Side-chain changes in a nanobody against a DUF4325 domain protein

The target, a DUF4325 domain-containing protein from Ignavibacteriales, is modelled with this sequence: MKLYIKDIVQDTYTNAAGFALLTVLKSHLTDGQSIILSFKDSAPTSSSFLNSSIGELLDDYGFNTFKKMIKFVDLSSTQSQVLKNYFQACDCKS

The starting binder is a 114-residue nanobody (VHH): QVQLVESGGGLVQAGGSLRLSCAASGSSSRSYFYGWYRQAPGKQRELVAAISSRDYTLYADSVKGRFTLSRDNAKNTVYLQMNSLKPEDTAVYYCNVYDRRPYWGQGTQVTVSS

Computed backbone of the complex, before any changes:
């Protein structure tokens, strides 16, 4: 299943928008599907946005399970660095 | 495997209140993402309210200000307080929990009479 962040959220910088993304991801994971999440035509995400979306998934599932459930595509270099920094700050290993 | 026990549904007059409960068991004691969904006859299942493991909450616009979601992490239980109920709130309400995969309750009927 492929989802586009631009179609789901009103912004990429608030906790509210991040949680809206989280609820959509979990509704599709309810069907037992892995998700391809596209950042095409999206502004880079803030830490506030990530804390209420990706951070929650990491808390709920752990990094190894998270990697199997969500694949990020269409990352700008900026968004890729944002995610890399976020995962390092969360001390996510292996 | 997670097992869900839902309770609190029933028949209520418009303007009344109900409190739904969903208790999760059968996995390690940890915070869960909980969702409440509802499905009226002939309609698609819709999200009503959700609470994350970090306690972020989200409510459908149709229930904001009337429904309040809360949790007791020690009991792995979430509550949906439904106030000012309307006939359009009539539906089967499903608890949903995520622990590495989705788990669904069997549903509890809420009927709001005019």
């Amino acid at each position: 299943m492929k989802l586009y962040i631009k179609d789901i959220v009103q912004d990429t910088y608030t906790n509210a928008a991040g949680f809206a993304l989280l609820t959509v991801l979990k509704s599709h994971l309810t069907d037992g599907q892995s998700i391809i999440l596209s950042f095409k035509d999206s502004a880079p995400t803030s830490s506030s946005f990530l804390n209420s979306s990706i951070g929650e998934l990491l808390d709920d599932y752990g990094f190894n399970t998270f990697k199997k459930m969500i694949k990020f595509v269409d990352l700008s270099s900026t968004q890729s660095q944002v995610l890399k920094n976020y995962f390092q700050a969360c001390d996510c290993k292996s | 495997q997670v097992q869900l026990v839902e309770s609190g549904g029933g028949l209520v007059q418009a303007g009344g209140s109900l409190r739904l409960s969903c208790a999760a068991s059968g996995s390690s004691s940890r915070s869960y993402f909980y969702g409440w969904y509802r499905q009226a006859p002939g309609k698609q299942r819709e999200l009503v309210a959700a609470i994350s493991s970090r306690d972020y909450t989200l409510y459908a616009d149709s229930v904001k200000g009337r429904f309040t979601l809360s949790r007791d992490n020690a009991k792995n239980t979430v509550y949906l307080q439904m106030n000012s109920l309307k006939p359009e709130d009539t539906a089967v309400y499903y608890c949903n929990v995520y622990d590495r995969r989705p788990y669904w309750g069997q549903g509890t009927q809420v009927t709001v009479s005019s």

The site is mostly helical and includes target Asn15, Ala16, Phe19, Ala20, Leu22, Thr23, Lys26 and Thr30, together with Ser52, Glu56, Asp59, Asp60 and Tyr61. Numbering is sequential along each chain rather than by an antibody scheme. All structures and binding effects are computed, and however reasonable they look, none has been measured. Every change is in the binder, and each mutant is compared with the reference, the best design up to that point. The first reference is the starting nanobody, which has no reliable placement on the target.

S52E+Y56N+T57I is predicted to impair binding. All three changes fall in CDR2, adding a negative charge and removing an aromatic ring. Neither mutant nor reference docks convincingly, so contacts cannot explain the difference.

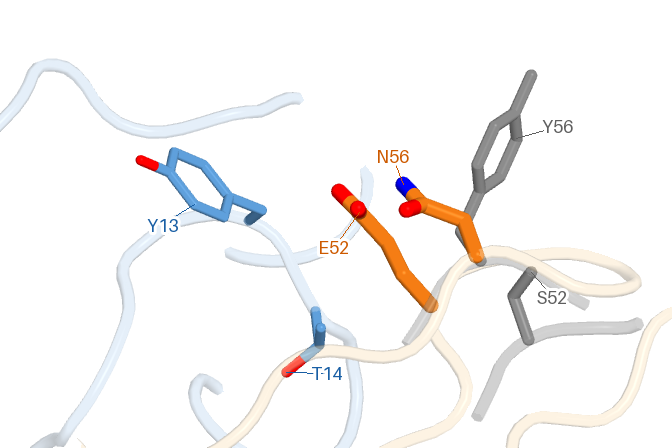
S52E and Y56N near target Tyr13 and Thr14, with the old binder overlaid on the new pose, old side chains gray, new ones orange and target residues blue. In every panel, a dashed line is a polar contact in that particular model; the discussion ignores those that don't recur across predictions.

With F33P+S53R+P102L, predicted affinity decreases. The mutant alters each CDR, introducing a backbone-restricting proline in CDR1 and removing one from CDR3. Its placement is still uncertain, and the cause is unresolved.

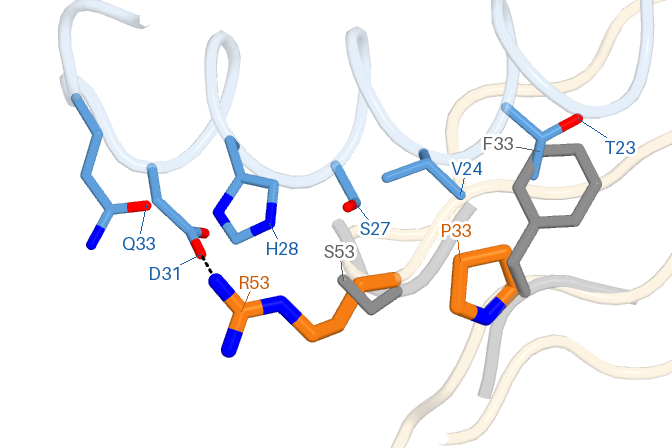
F33P and S53R near target Thr23, Val24, Ser27, His28, Asp31 and Gln33, with the old binder overlaid on the new pose.

F33I+P102D leaves computed binding about the same. A smaller, branched side chain in CDR1 and an acid in CDR3 yield no dependable pose, and the starting design remains the reference.

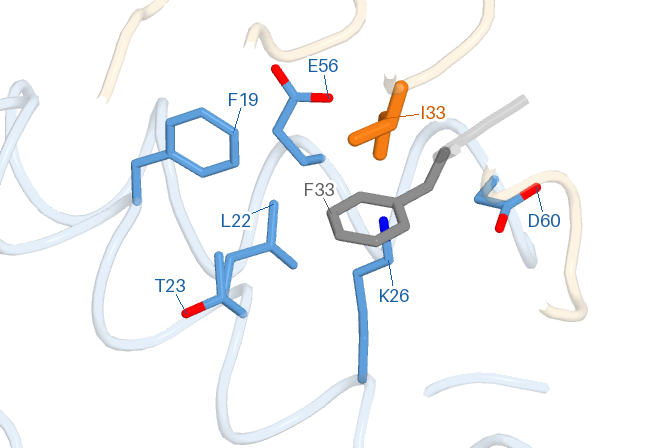
F33I beside target Phe19, Leu22, Thr23, Lys26, Glu56 and Asp60.

F33I+D99R gives a predicted gain and becomes the reference. The nanobody now has a defined pose, with its Ile33 against target Leu22 and Lys26 and its Arg99 just grazing target Asp60. Exchanging an acid for a base plausibly suits this acidic part of the target. F33I brought no gain when paired with P102D, but neither of the present changes is tested alone.

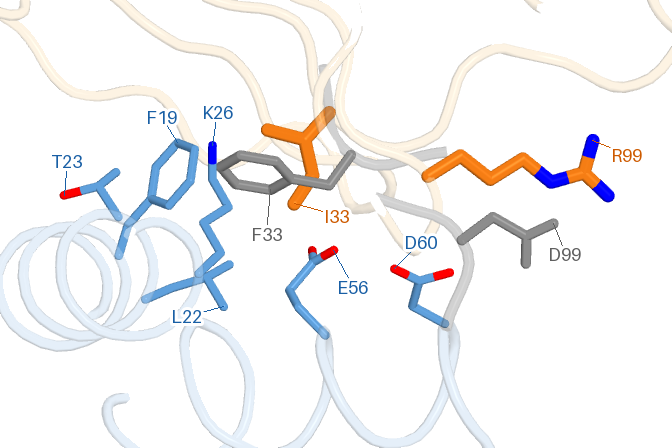
F33I and D99R with target Phe19, Leu22, Thr23, Lys26, Glu56 and Asp60.

Computed binding goes down sharply with R54Q+L58E+R100L, and the defined pose disappears. In the reference, binder Arg54 forms a salt bridge with target Asp59 and hydrogen-bonds to the backbone of target Asn51 and Gly55. Binder Leu58 rests on target Phe19, while binder Arg100 hydrogen-bonds to the backbone of target Asp60 and Tyr61. Removing two positive charges near acids and placing a carboxylate by an aromatic ring could each contribute.

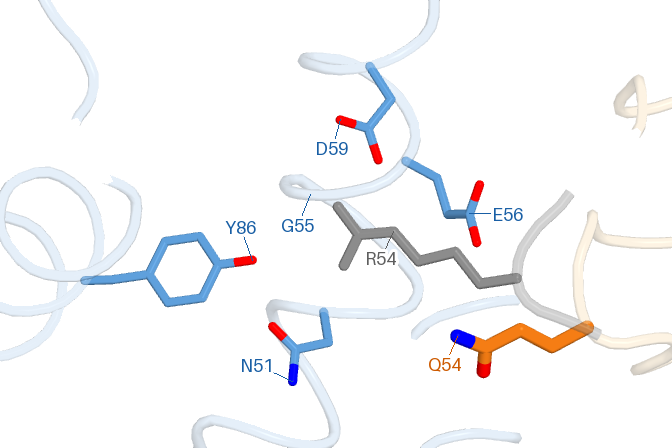
R54Q with target Asn51, Gly55, Glu56, Asp59 and Tyr86.

Y56A+R99Y causes a large predicted loss, also leaving no reliable pose. Binder Tyr56 lies against target Asn15, Phe19, Asn51 and Ser52, a surface that alanine is too small to cover. Binder Arg99 has little direct contact, but its charge may matter near target Asp60.

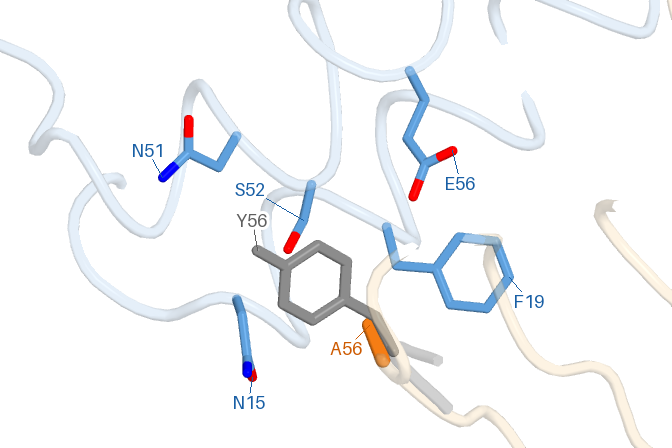
Y56A with target Asn15, Phe19, Asn51, Ser52 and Glu56.

S52A+R99Y is predicted to bind much more weakly, and its placement is uncertain. Binder Ser52 sits against target Phe19 and hydrogen-bonds to target Glu56, a bond that the alanine side chain cannot make. Because R99Y is shared with the preceding mutant, it could account for much of both losses.

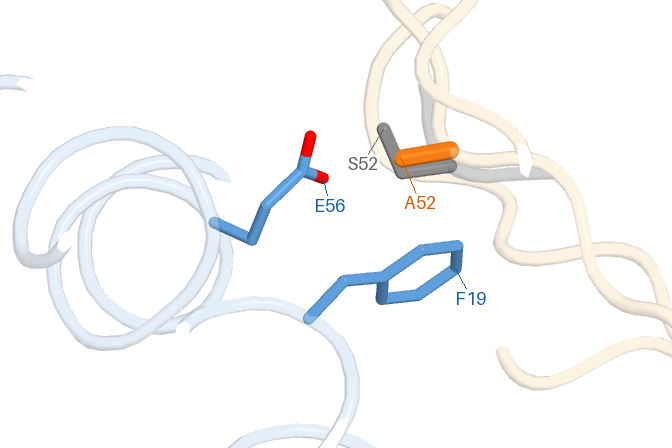
S52A with target Phe19 and Glu56, the mutant overlaid on the earlier design's pose.

With R54K+Y98M, predicted affinity increases, and both changes are carried forward. Binder Lys54 gives up the arginine's backbone hydrogen bonds but forms salt bridges with both target Glu56 and Asp59. In CDR3, the flexible Met98 lies against target Lys26 and Thr30, whereas the tyrosine met Lys26 and hydrogen-bonded to target Tyr61. The backbone of binder Arg99 gains a hydrogen bond to target Lys26, while binder Ser52 and Ser53 lose theirs to target Glu56. Charge pairing and a better CDR3 fit may outweigh the lost bonds.

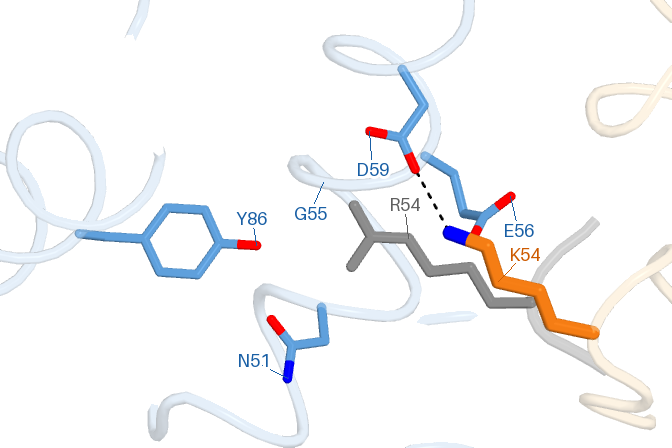
R54K with target Asn51, Gly55, Glu56, Asp59 and Tyr86.

I33L+M98S+R100M is predicted to impair binding severely. Binder Leu33 keeps target Phe19 and Lys26 but misses Leu22, and the short binder Ser98 no longer reaches target Thr30. Binder Met100 stays against target Tyr61 but cannot reproduce the arginine's salt bridge with target Asp60, and binder Arg99 loses its bridge to that acid too. Packing and charge pairing probably suffer together.

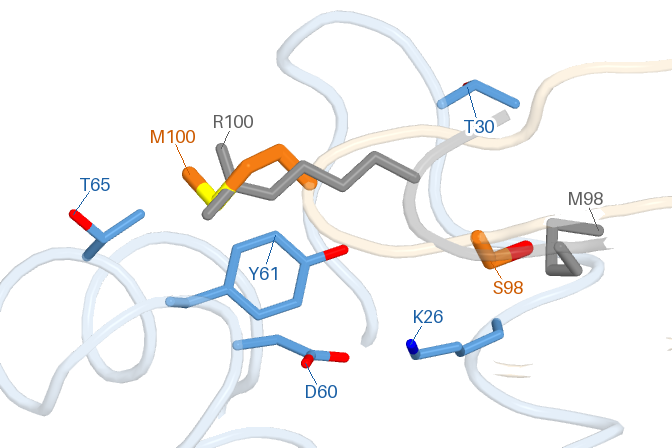
R100M and M98S with target Lys26, Thr30, Asp60, Tyr61 and Thr65.

For S31N+P102G, computed binding goes down steeply. Binder Ser31 touches target Asp60 and makes a backbone hydrogen bond to target Lys26, and binder Pro102 rests on target Thr30; neither replacement holds a lasting contact. Binder Lys54 also loses both salt bridges, despite a few new contacts elsewhere. Glycine may loosen CDR3 and let the binder shift.

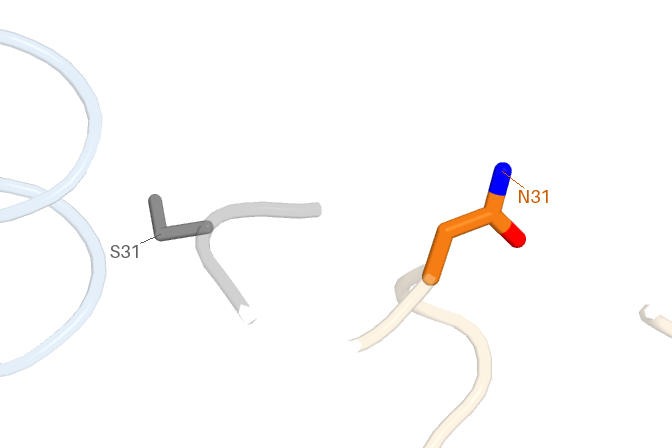
S31N with the old binder overlaid on the new pose and no target residue near enough to draw.

S31Y+L58I is predicted to bind more tightly and becomes the reference. The longer binder Tyr31 lies against target Asp59 and Asp60 and hydrogen-bonds to Asp59. Binder Ile58 retains the leucine's contacts with target Phe19 and Ala20 and adds Thr23, suggesting that its branching suits this helix face. Binder Arg30 gains a salt bridge with target Asp59 as binder Lys54 loses one. Either change could be responsible for the predicted gain.

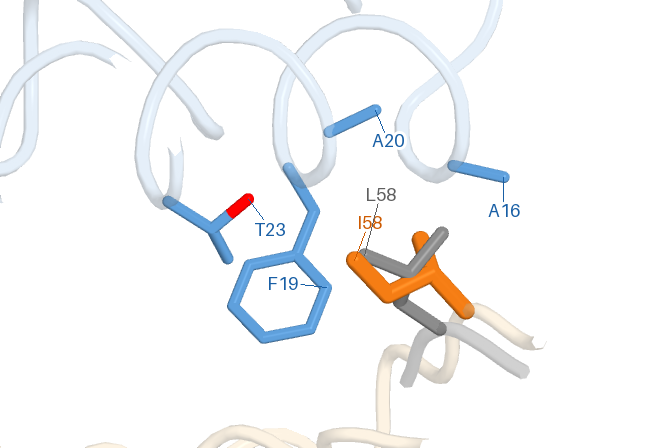
L58I with target Ala16, Phe19, Ala20 and Thr23.

Y34A+S53R produces a large predicted loss. Neither original side chain has a persistent target contact, and the new binder Arg53 forms salt bridges with target Glu56 and Asp59. However, binder Arg30 and Tyr31 lose their bonds to that same Asp59, while binder Tyr32 gains contact with target Asp60. The new bridges seem to replace existing interactions, and removing the ring of binder Tyr34 may also alter CDR1.

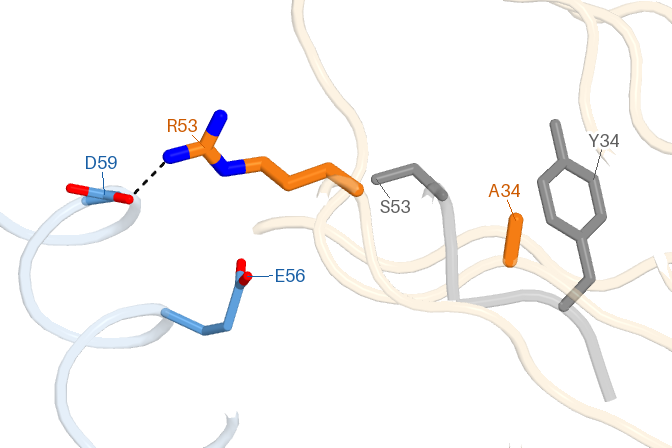
S53R and Y34A with target Glu56 and Asp59.

Predicted affinity decreases greatly with Y31K+I33V, which has no dependable pose. Lysine removes the binder Tyr31 ring from target Asp59 and Asp60, and valine shortens the binder side chain that meets target Phe19, Leu22 and Lys26. A positive charge near the acids is apparently not enough to compensate.

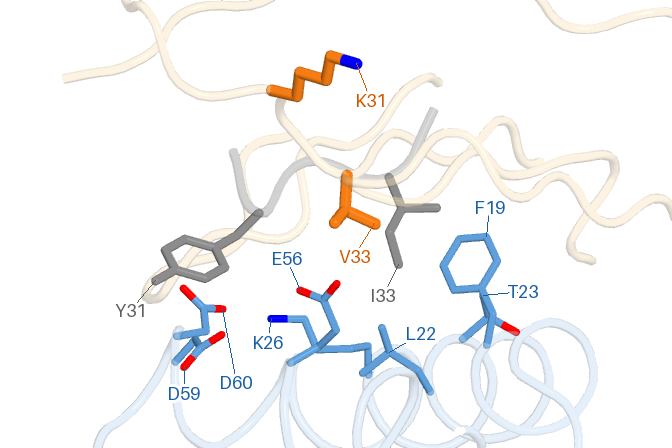
I33V and Y31K with target Phe19, Leu22, Thr23, Lys26, Glu56, Asp59 and Asp60.

Y56F+R99N is predicted to bind more weakly. Binder Phe56 preserves the tyrosine's packing against target Asn15, Phe19 and Ser52. Binder Asn99 hydrogen-bonds to target Lys26 but lacks the arginine's salt bridge with target Asp60. The lost charge pair is the likelier cause, although a role for the tyrosine hydroxyl is not excluded.

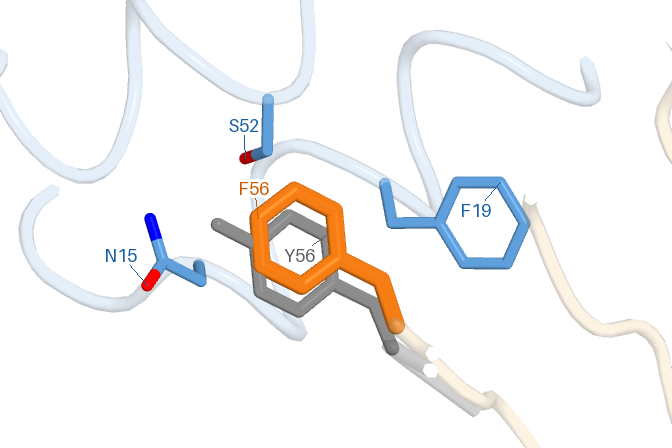
Y56F with target Asn15, Phe19 and Ser52.

S52H+T57D is predicted to impair binding strongly, and no settled pose remains. Binder Ser52 lies directly against target Phe19, where histidine may be too bulky. Binder Thr57 only brushes target Ala16 and Phe19, but aspartate would bring a charge to that nonpolar patch.

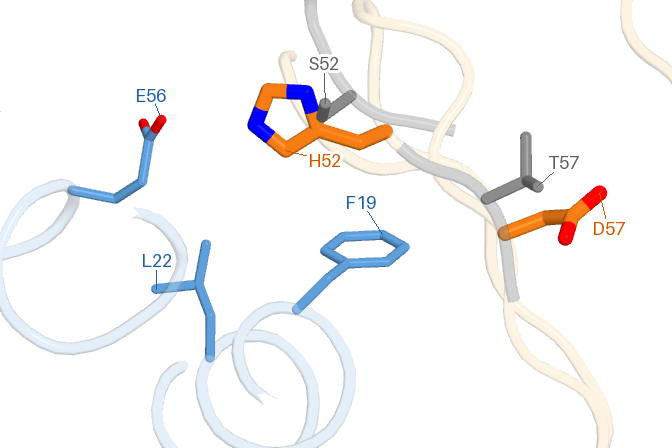
S52H and T57D with target Phe19, Leu22 and Glu56.

With S52K+Y56Q, computed binding again goes far down and the placement becomes unreliable. Both original binder residues contact target Phe19. A long, charged side chain and a polar amide are probably poor substitutes for a compact serine and an aromatic ring there.

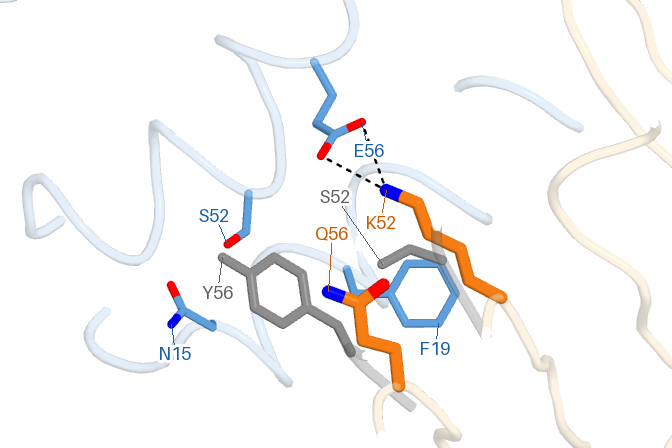
Y56Q and S52K with target Asn15, Phe19, Ser52 and Glu56.

K54R+I58L+M98I leaves predicted affinity essentially unchanged, so the reference stays. Binder Arg54 recovers its backbone hydrogen bonds and its bridge to target Asp59, and binder Ser52 and Ser53 bond to target Glu56 again. Against this, binder Leu58 loses target Thr23, binder Ile98 keeps target Thr30 but not Lys26, and binder Arg30 and Tyr31 each lose a bond to target Asp59. These exchanges appear to balance.

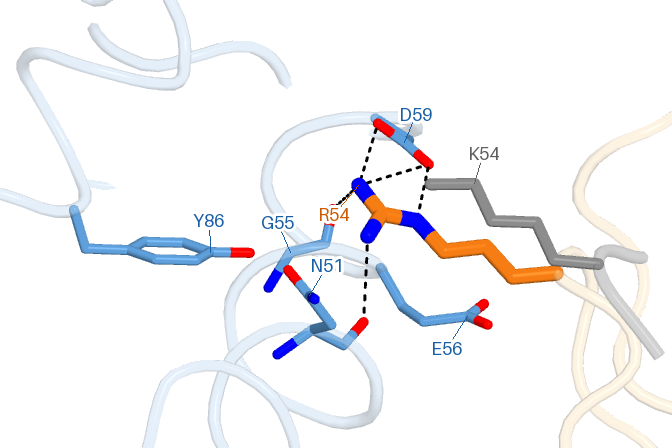
K54R with target Asn51, Gly55, Glu56, Asp59 and Tyr86, the old binder overlaid on the new pose.

Y31K+A50L+I58L brings a large predicted loss, with no reliable pose. Binder Ala50 sits against target Phe19, where leucine may crowd the ring, and Y31K again removes the tyrosine's contacts with target Asp59 and Asp60. I58L is a less likely cause, since leucine occupies that position in several well-defined complexes.

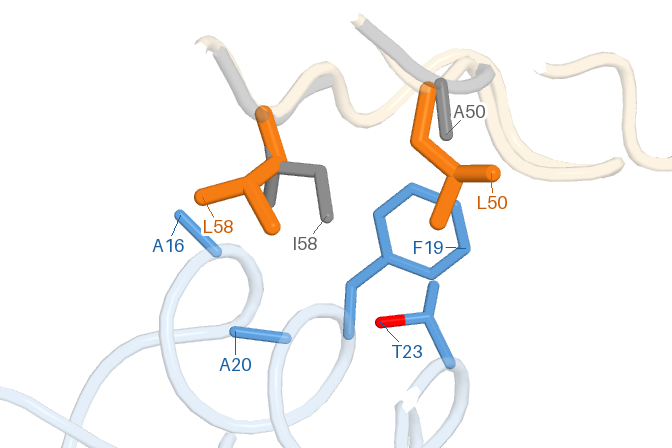
I58L and A50L with target Ala16, Phe19, Ala20 and Thr23, the mutant overlaid on the earlier design's pose.

S28I+Y34A+S53R is predicted to improve binding and becomes the reference. As in Y34A+S53R, binder Arg53 bridges target Glu56 and Asp59, while binder Arg30 and Tyr31 lose their bonds to Asp59. Here, however, binder Tyr32 also settles against target Lys26 and Glu56 and hydrogen-bonds to Asp59. S28I is the only difference between the two mutants, so it turns a large predicted loss into a gain in this background. Binder Ile28 has no lasting target contact to explain this; it may act indirectly by reshaping CDR1.

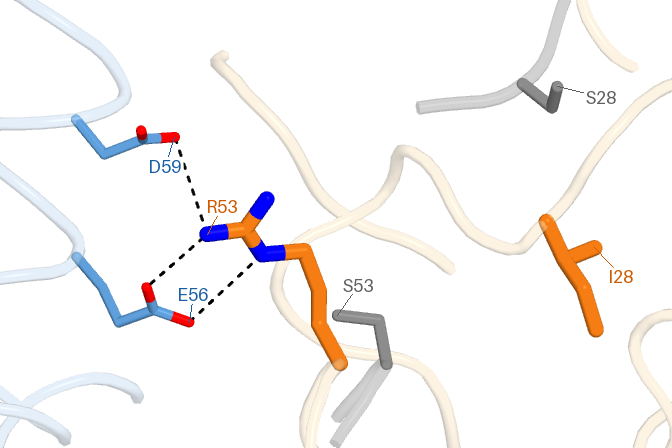
S53R and S28I with target Glu56 and Asp59.

This mutant is the best design overall. It carries S28I+S31Y+F33I+Y34A+S53R+R54K+L58I+Y98M+D99R, has a confidently modelled interface, and is predicted to bind far more tightly than the starting nanobody.

Its sequence is: QVQLVESGGGLVQAGGSLRLSCAASGSISRYYIAGWYRQAPGKQRELVAAISRKDYTIYADSVKGRFTLSRDNAKNTVYLQMNSLKPEDTAVYYCNVMRRRPYWGQGTQVTVSS

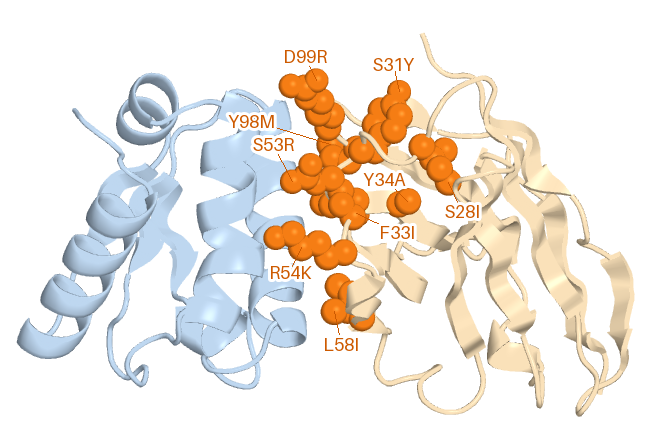
The whole final complex, with the target pale blue, the binder pale orange and side chains that differ from the start as orange spheres.

The predictions favor a binder that covers the nonpolar helix face around target Phe19 and brings positive charge to the neighboring acids. On the helix face, binder Ile33 spans target Phe19, Leu22, Thr23 and Lys26, and binder Ile58 covers target Ala16, Phe19 and Ala20. Small side chains appear to suit binder positions 50 and 52, next to target Phe19, and an aromatic ring suits binder position 56, by target Asn15. Binder Met98 and Pro102 supply nonpolar packing against target Thr30.

On the acidic side, the models favor binder Arg53 against target Glu56 and Asp59, and binder Arg99 and Arg100 against target Asp60, with binder Tyr32 lying across all three acids. Arg53 is favored only in the mutant that also carries Ile28, so its value seems to depend on how CDR1 sits. Lysine and arginine both appear acceptable at binder position 54.

The predictions argue against removing the charge at binder positions 99 or 100, enlarging positions 50 or 52, shrinking 33, removing the ring at 56, placing lysine at 31, or putting acids near target Phe19. Because every mutant combines changes, these preferences are inferences from combinations, and they remain untested by experiment.